A tryptophan sits on a strand beside a largely hydrophobic helix face in this target, a cytidine deaminase from Caudoviricetes. The binder, an 89-residue miniprotein, lays its second and third helices across that surface. Nothing here was made or tested, so all structures and binding effects are predictions.

Target sequence: MIKHKMVKPYMHAARGFAQLSHAERKKVGYVAITPQDIMIYSWNGRPSGDDNNCEIAVPRYDGHWGVQTGVNIVTHPECLHAERNIIAKAAREGISLKGATLVGTLSPCLECALQMHQVGVESVIYEEEYRLTDGIEYLRRKGIHCEKYEEE

Starting binder: SDEEFDRLKEELFNFMISILDELAEEFADDDEDFKNAVKSFKEFIEDMFEVMKGEDDEEEFRRLVRAIAKEIRGFRRSIEERRRRRRRR

Predicted starting complex, target first:
């Protein structure tokens, strides 16, 4: 777990990386700090080599008539969460996340929390709470420290 | 000496900020997201130097400086990659 005094600078770094996301609805940035002080960073986005659009229009239909009445703007299914991009980057670079602290702009969803547990993440610090809290609850059930960042 | 060490810290801070200013100029025609990212990264550098102000151990200070330099290079690479992907298709 990183020292308390380092949380503020790492949160600013996470905010900076969040701004590089092409997602229009929610920009998310994360940094992971290993016990060896290795820093890994990422943001939510589509895989390398792909188009970078993170939103798609999906036709909305009148169920009775089968007529398209509009579109719904939803997240592209290939848009990876920042946490998953960190885990993938760590694996690609041969860096263990065992004992790591993750600092991010949004709390993890359940799927990301499952992966954080499996790779040995020890602590997660987030700025904003995601609308679903099941990820936070899962991490806490597994004894992983999960804390909302309070400035001051 | 302590005076030389303090001068080194200030010189490194100014140098790192100047690198971020050069990045801002290089990508000035890009969208507001780049400007916000640079601003946030300047805050990261400022916060790191506040933490390092109390660091008297020159070896530990040098380790922190190398870590920050690595992050600046990573940030620049990320900006360049984002710019290249935006121009695709």
């Amino acid at each position: 777990m990183i020292k308390h005094k380092m949380v503020k600078p790492y949160m600013h770094a996470a905010r900076g990386f969040a701004q590089l996301s092409h997602a229009e609805r929610k920009k998310v940035g994360y940094v992971a700090i290993t016990p060896q002080d290795i820093m890994i960073y990422s943001w939510n986005g589509r895989p390398s080599g792909d188009d970078n659009n993170c939103e798609i229009a999906v036709p909305r239909y009148d169920g009775h008539w089968g007529v398209q009445t509009g579109v719904n703007i939803v997240t592209h299914p290939e848009c990876l969460h920042a946490e998953r991009n960190i885990i993938a980057k760590a694996a690609r670079e041969g860096i263990s996340l065992k004992g790591a602290t993750l600092v991010g702009t949004l709390s993890p969803c359940l799927e990301c929390a499952l992966q954080m547990h499996q790779v040995g993440v020890e602590s997660v610090i987030y700025e904003e709470e995601y609308r679903l809290t099941d990820g936070i609850e899962y991490l806490r059930r597994k004894g992983i420290h999960c804390e909302k960042y309070e400035e001051e | 000496s302590d005076e030389e060490f303090d001068r080194l810290k200030e010189e490194l801070f100014n140098f790192m900020i100047s690198i971020l200013d050069e990045l801002a100029e290089e990508f000035a025609d890009d969208d507001e997201d780049f400007k916000n990212a640079v601003k946030s990264f300047k805050e990261f550098i400022e916060d790191m130097f506040e933490v390092m102000k109390g660091e008297d151990d020159e070896e530990e200070f040098r380790r922190l400086v190398r870590a920050i330099a690595k992050e600046i290079r990573g940030f620049r690479r990320s900006i360049e990659e984002r710019r290249r992907r935006r121009r695709r298709r």

Each variant changes the binder and is compared with the working design, the best one so far.

## Arg63 and Arg88

Leucine in place of Arg63, with proline in place of Arg88, is predicted to be tolerated. Leucine gives up a salt bridge from the third helix to target Asp37, while position 88, in the tail, has no steady contact either way. The bridge seems dispensable, though one gained between binder Glu55 and target Lys5 may compensate. The working design stays.

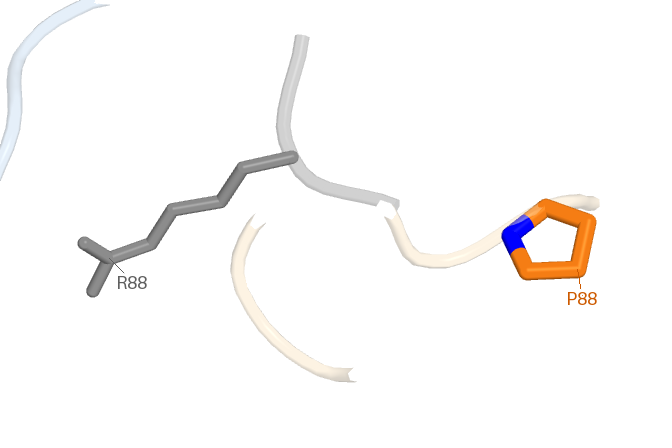
Proline (orange) in place of Arg88 (gray, old binder overlaid), with no target residue (blue elsewhere) near enough to draw. These views use one predicted model apiece and draw its polar contacts as dashes; the discussion ignores those that don't recur across predictions.

## Glu43

Glycine in place of Glu43 is inferior by the score and is dropped. The glutamate, on the second helix, lies against target His12 and hydrogen-bonds to it. The variant cannot be placed confidently, plausibly because glycine both removes that side chain and loosens the helix.

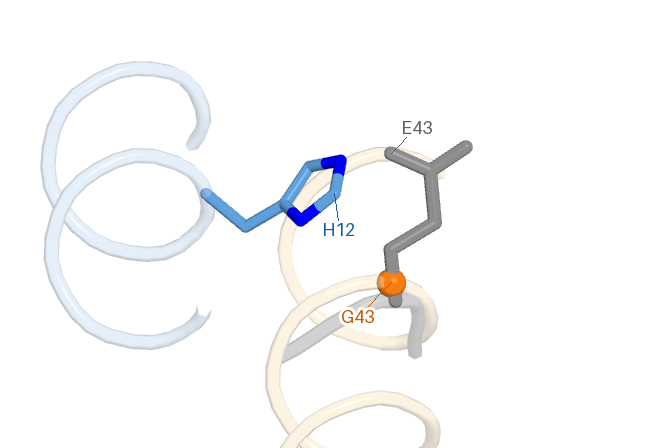
Glycine in place of Glu43, with target His12.

## Asn36

Lysine in place of Asn36 leaves the score about level. Both side chains reach from the second helix to target Gln19, suggesting some freedom among polar residues here. Asparagine stays.

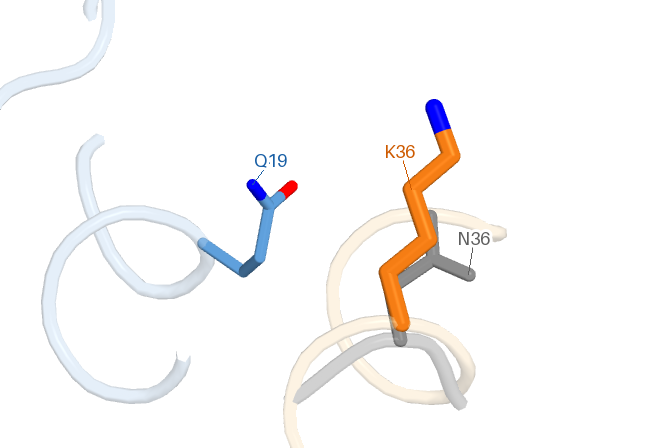
Lysine in place of Asn36, with target Gln19.

## Phe34 and Arg63

With methionine in place of both Phe34 and Arg63, the modelled interface holds steady. Phe34 rests on target Leu20, which methionine only grazes, and the salt bridge to target Asp37 again disappears. Neither contact looks essential, but the pair is not adopted.

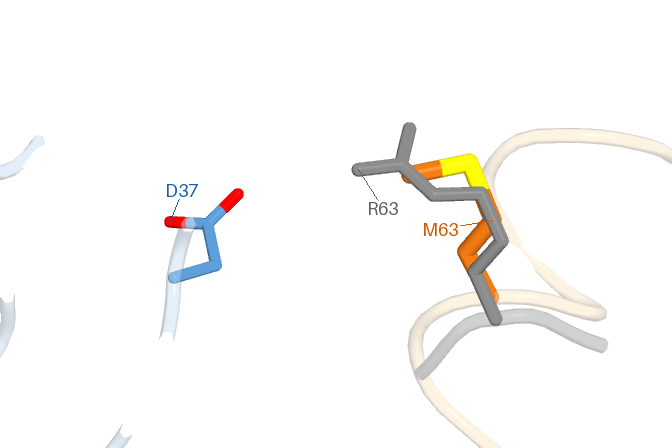
Methionine in place of Arg63, with target Asp37.

## Ile79

Threonine in place of Ile79 is predicted to be tolerated. Isoleucine, on the third helix, presses against target Leu20, whereas the smaller, more polar threonine hardly reaches it. Other binder residues also cover that leucine, which may cushion the loss. The working design is unchanged.

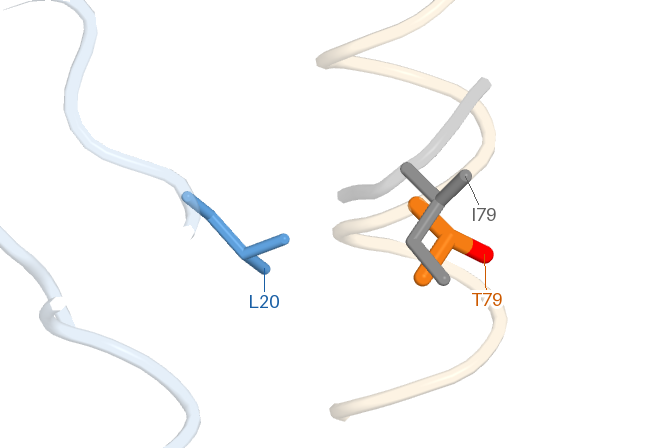
Threonine in place of Ile79, with target Leu20.

## Phe41

Isoleucine in place of Phe41 is expected to reduce affinity and is set aside. The ring extends from the second helix onto target Ala13 and Phe17. Isoleucine yields no reliable pose. Although hydrophobic, it is shorter and branches near the backbone, so it may fit this surface poorly.

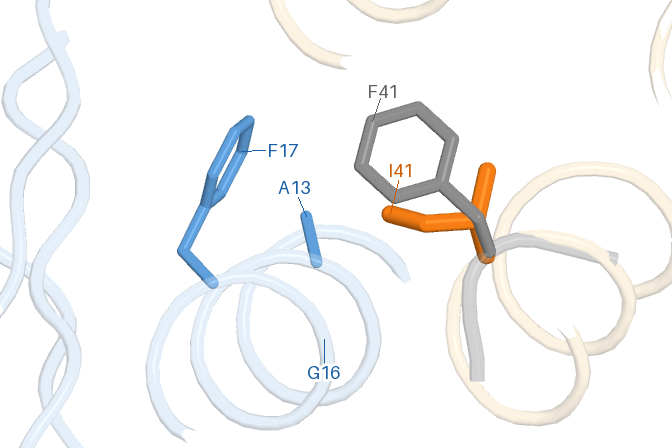
Isoleucine in place of Phe41, with target Ala13, Gly16 and Phe17.

## Ser78

The modelled interface deteriorates with threonine in place of Ser78, so serine remains. This third-helix position lies against the tryptophan, target Trp43. Threonine adds only a methyl group, yet the binder's placement becomes uncertain, suggesting little spare room.

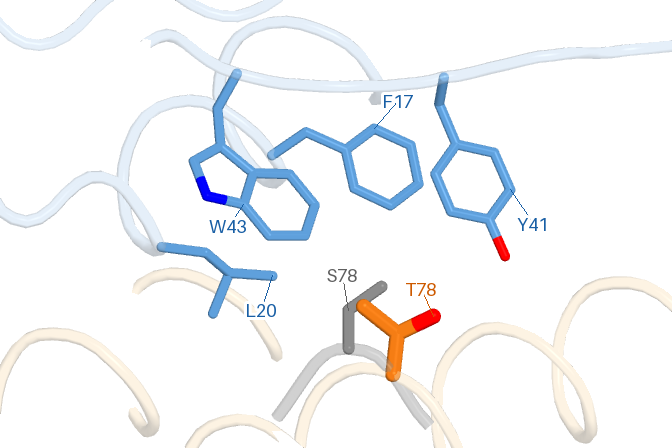
Threonine in place of Ser78, with target Phe17, Leu20, Tyr41 and Trp43.

## Phe41 again

Tyrosine in place of Phe41 is predicted to be severely damaging and is discarded. No dependable pose replaces the packing on target Ala13 and Phe17. The added hydroxyl probably lacks either room or a hydrogen-bond partner in this nonpolar patch.

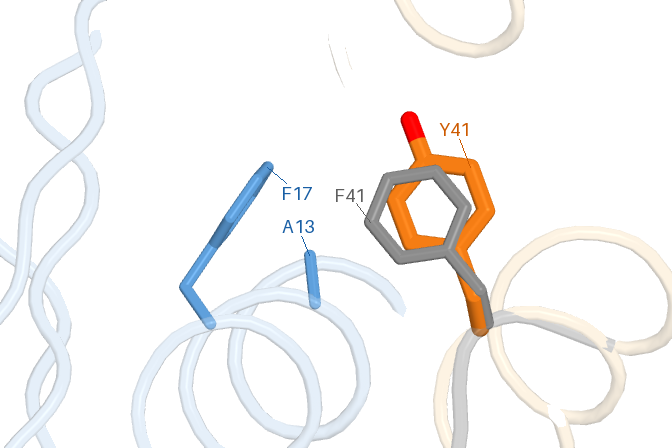
Tyrosine in place of Phe41, with target Ala13 and Phe17.

## Arg77

Glutamate in place of Arg77 is superior by the score and enters the working design. The arginine, on the third helix, has no steady partner. Glutamate just brushes target Tyr41, while binder Gly74 loses its backbone hydrogen bond to that tyrosine. These contacts do not explain the gain, though easing repulsion in an arginine-rich helix might contribute.

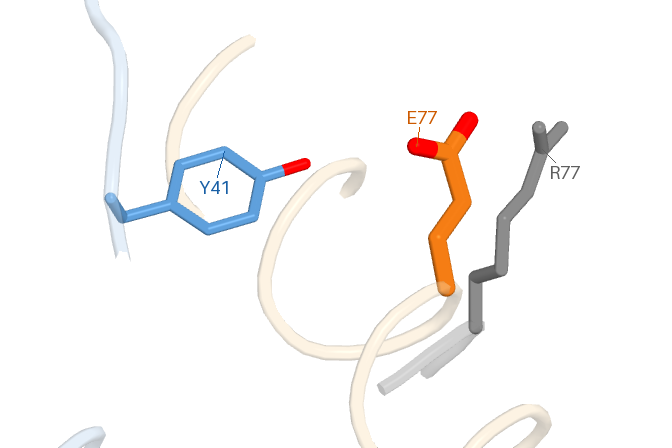
Glutamate in place of Arg77, with target Tyr41.

## Asp47 and Arg86

Glutamate in place of Asp47, together with lysine in place of Arg86, is expected to enhance affinity, and both are carried forward. On the second helix, the longer acid keeps the packing on target Lys8 and Pro9 and the salt bridge to Lys8, but lies against target His12 instead of hydrogen-bonding to it. In the tail, position 86 shifts a faint contact from target His22 to Asn52. Extra reach at 47 may help, but neither substitution is tested alone.

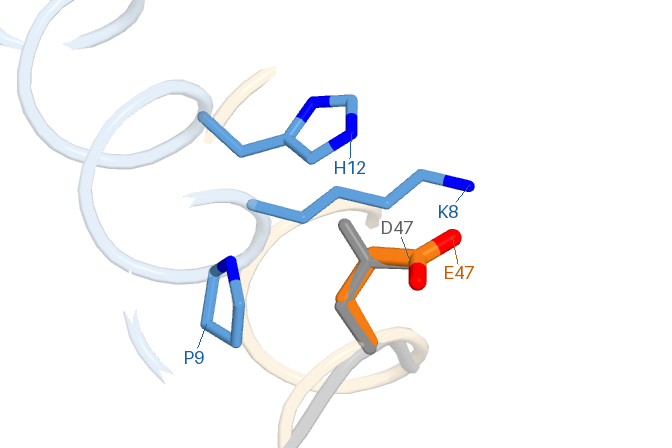
Glutamate in place of Asp47, with target Lys8, Pro9 and His12.

## Ala37 and Arg88

Histidine in place of both Ala37 and Arg88 is far inferior by the score, and neither is kept. Ala37 tucks against target Leu20, while Arg88 only skims target Asp51. The variant has no trustworthy pose. A ring crowding the alanine's space is the likelier cause, since position 88 earlier accepted proline.

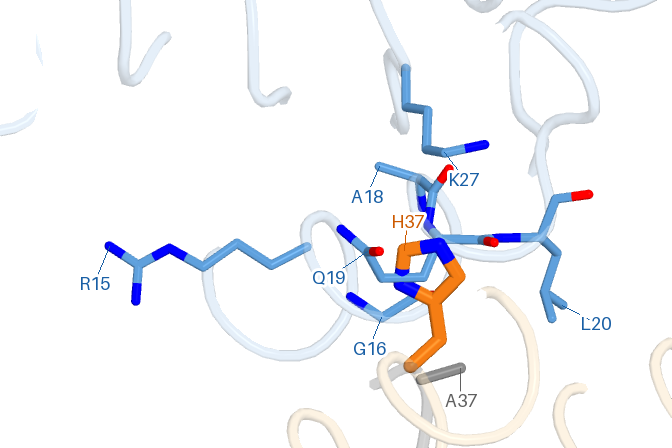
Histidine in place of Ala37, overlaid on the earlier pose, with target Gly16, Gln19 and Leu20.

## Phe75

With lysine in place of Phe75, the modelled interface deteriorates sharply, so phenylalanine stays. Its ring reaches from the third helix to target Leu20. Lysine leaves the pose unresolved, probably because it brings a charge into a hydrophobic region where shedding water is costly.

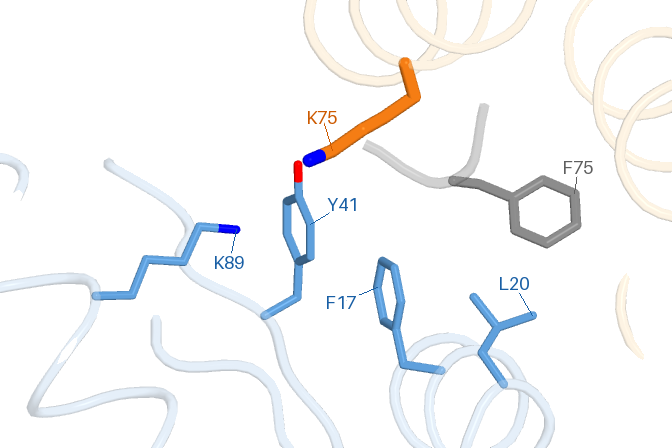
Lysine in place of Phe75, overlaid on the earlier pose, with target Phe17, Leu20 and Tyr41.

## Phe44 and Arg87

Tryptophan in place of Phe44, alongside glycine in place of Arg87, is predicted to be very damaging and is rejected. Phe44 nestles among target Pro9, Tyr10, His12 and Ala13, while Arg87 has no lasting contact. No convincing pose emerges. The larger ring may overfill its niche, although the glycine could contribute.

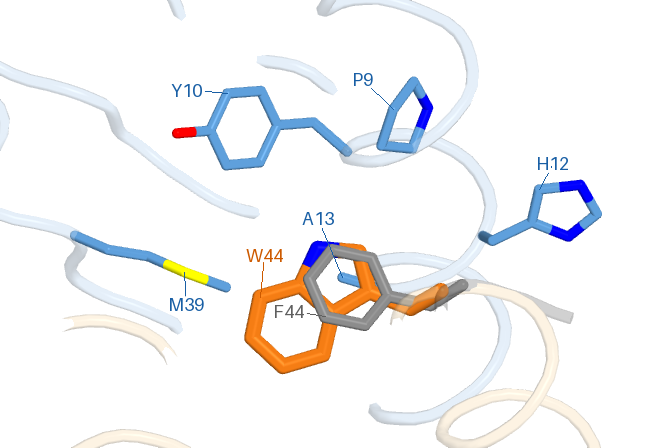
Tryptophan in place of Phe44, with target Pro9, Tyr10, His12 and Ala13.

## Gly74

Lysine in place of Gly74 is expected to reduce affinity greatly and goes no further. Glycine lightly touches target Phe17 and Tyr41, and with lysine the binder's position is uncertain. Having no side chain probably lets the third helix approach these rings closely.

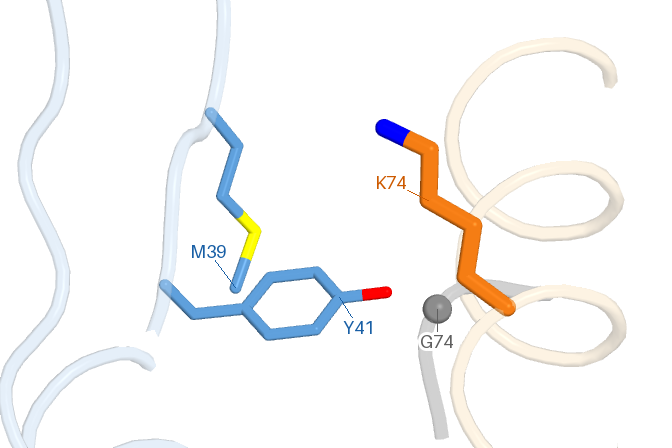
Lysine in place of Gly74, with target Met39 and Tyr41.

## Ser78 and Arg82

With glycine in place of Ser78 and histidine in place of Arg82, the modelled interface improves greatly, and both join the working design. Glycine only grazes target Leu20, Tyr41 and Trp43, while binder Glu81 now rests on the tryptophan. Histidine keeps the arginine's packing on target Leu20 and His22 and its hydrogen bond to the Leu20 backbone, and adds hydrogen bonding to His22. Binder Phe75 leaves target Leu20. Smaller residues may let the third helix settle closer, consistent with the threonine result at 78, but the credit cannot be divided.

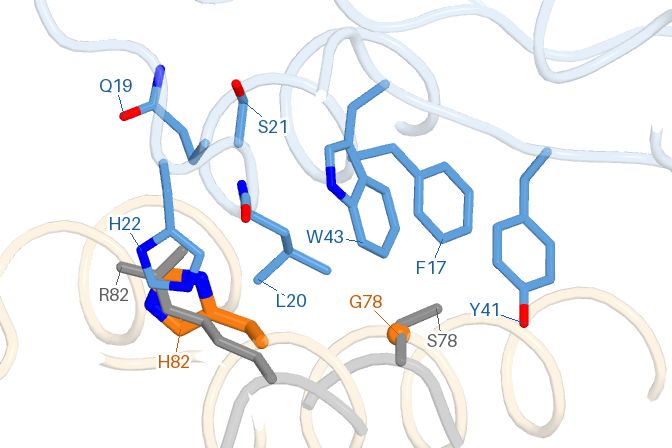
Glycine in place of Ser78 and histidine in place of Arg82, with target Leu20, His22, Tyr41 and Trp43.

## Asn36 again

In this new background, lysine in place of Asn36 is again predicted to be tolerated. Contact with target Gln19 persists and the charge finds no salt bridge, so asparagine is retained.

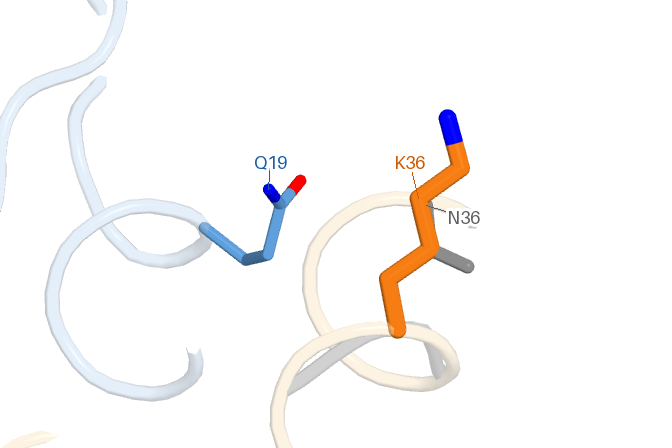
Lysine in place of Asn36, with target Gln19.

## Ala37 and Arg85

Glycine in place of Ala37, with glutamate in place of Arg85, is much inferior by the score and is abandoned. Glycine loses the packing on target Leu20. Arg85, ending the third helix, hydrogen-bonds to the backbone of target Arg46, Pro47 and Asp50, whereas glutamate merely brushes target Asn52. A carboxylate cannot donate hydrogen bonds to backbone carbonyls and may be repelled by this loop's aspartates. Either substitution could be responsible.

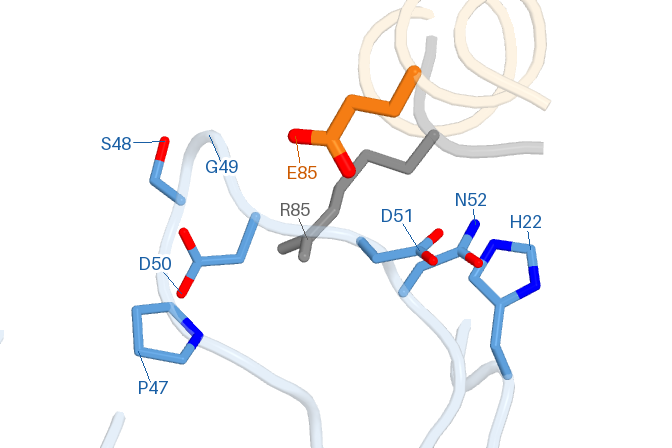
Glutamate in place of Arg85, with target Pro47, Asp50, Asp51 and Asn52.

## Phe41 and Glu71

Methionine in place of Phe41, plus leucine in place of Glu71, leaves predicted affinity about the same. Methionine keeps contact with target Gly16 but exchanges Phe17 for Ala13. Leucine retains the glutamate's packing on target Tyr10 and Met39 and adds Phe17 and Tyr41. Flexible, nonpolar methionine may fit where isoleucine and tyrosine do not, or leucine may offset a loss. The working design stands.

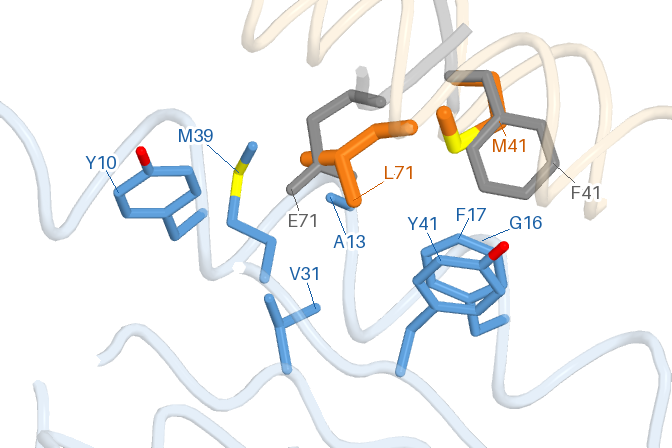
Methionine in place of Phe41 and leucine in place of Glu71, with target Tyr10, Ala13, Phe17 and Met39.

## The resulting design

The best design carries Glu47, Glu77, Gly78, His82 and Lys86. It is far superior to the start by the score, with a confidently modelled interface in which Glu77 hydrogen-bonds to target Tyr41.

Final binder: SDEEFDRLKEELFNFMISILDELAEEFADDDEDFKNAVKSFKEFIEEMFEVMKGEDDEEEFRRLVRAIAKEIRGFREGIEEHRRRKRRR

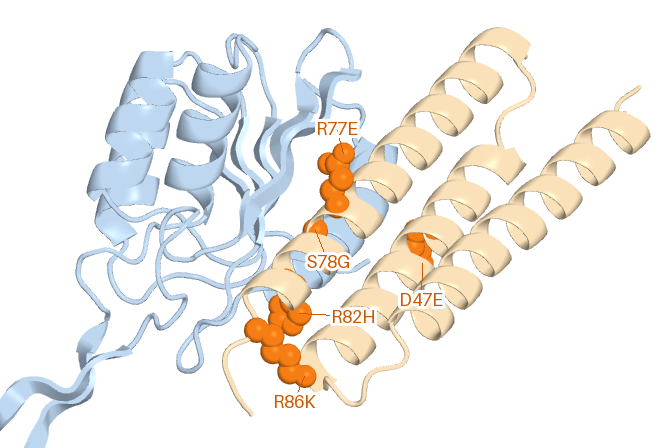
The final complex, target pale blue and binder pale orange, with changed side chains as orange spheres.

The predictions favor a hydrophobic center: binder Phe41, Phe44 and Phe75 against the target helix bearing Pro9, Ala13 and Phe17. They also favor small residues where the surfaces come close, with alanine at binder position 37 and glycine at 74 and 78.

Around that center, the favored binder has glutamates at 43 and 47 facing target His12 and Lys8, glutamate at 77 near target Tyr41, histidine at 82 beside target Leu20 and His22, and arginine at 85 bonding to the target loop's backbone. Binder positions 34, 36, 63 and 79 appear more forgiving.

The predictions argue against isoleucine or tyrosine at 41, glycine at 43, lysine at 74 or 75, and threonine at 78. Evidence against resizing 37, enlarging 44 or reversing the charge at 85 is less direct, since it comes from paired substitutions.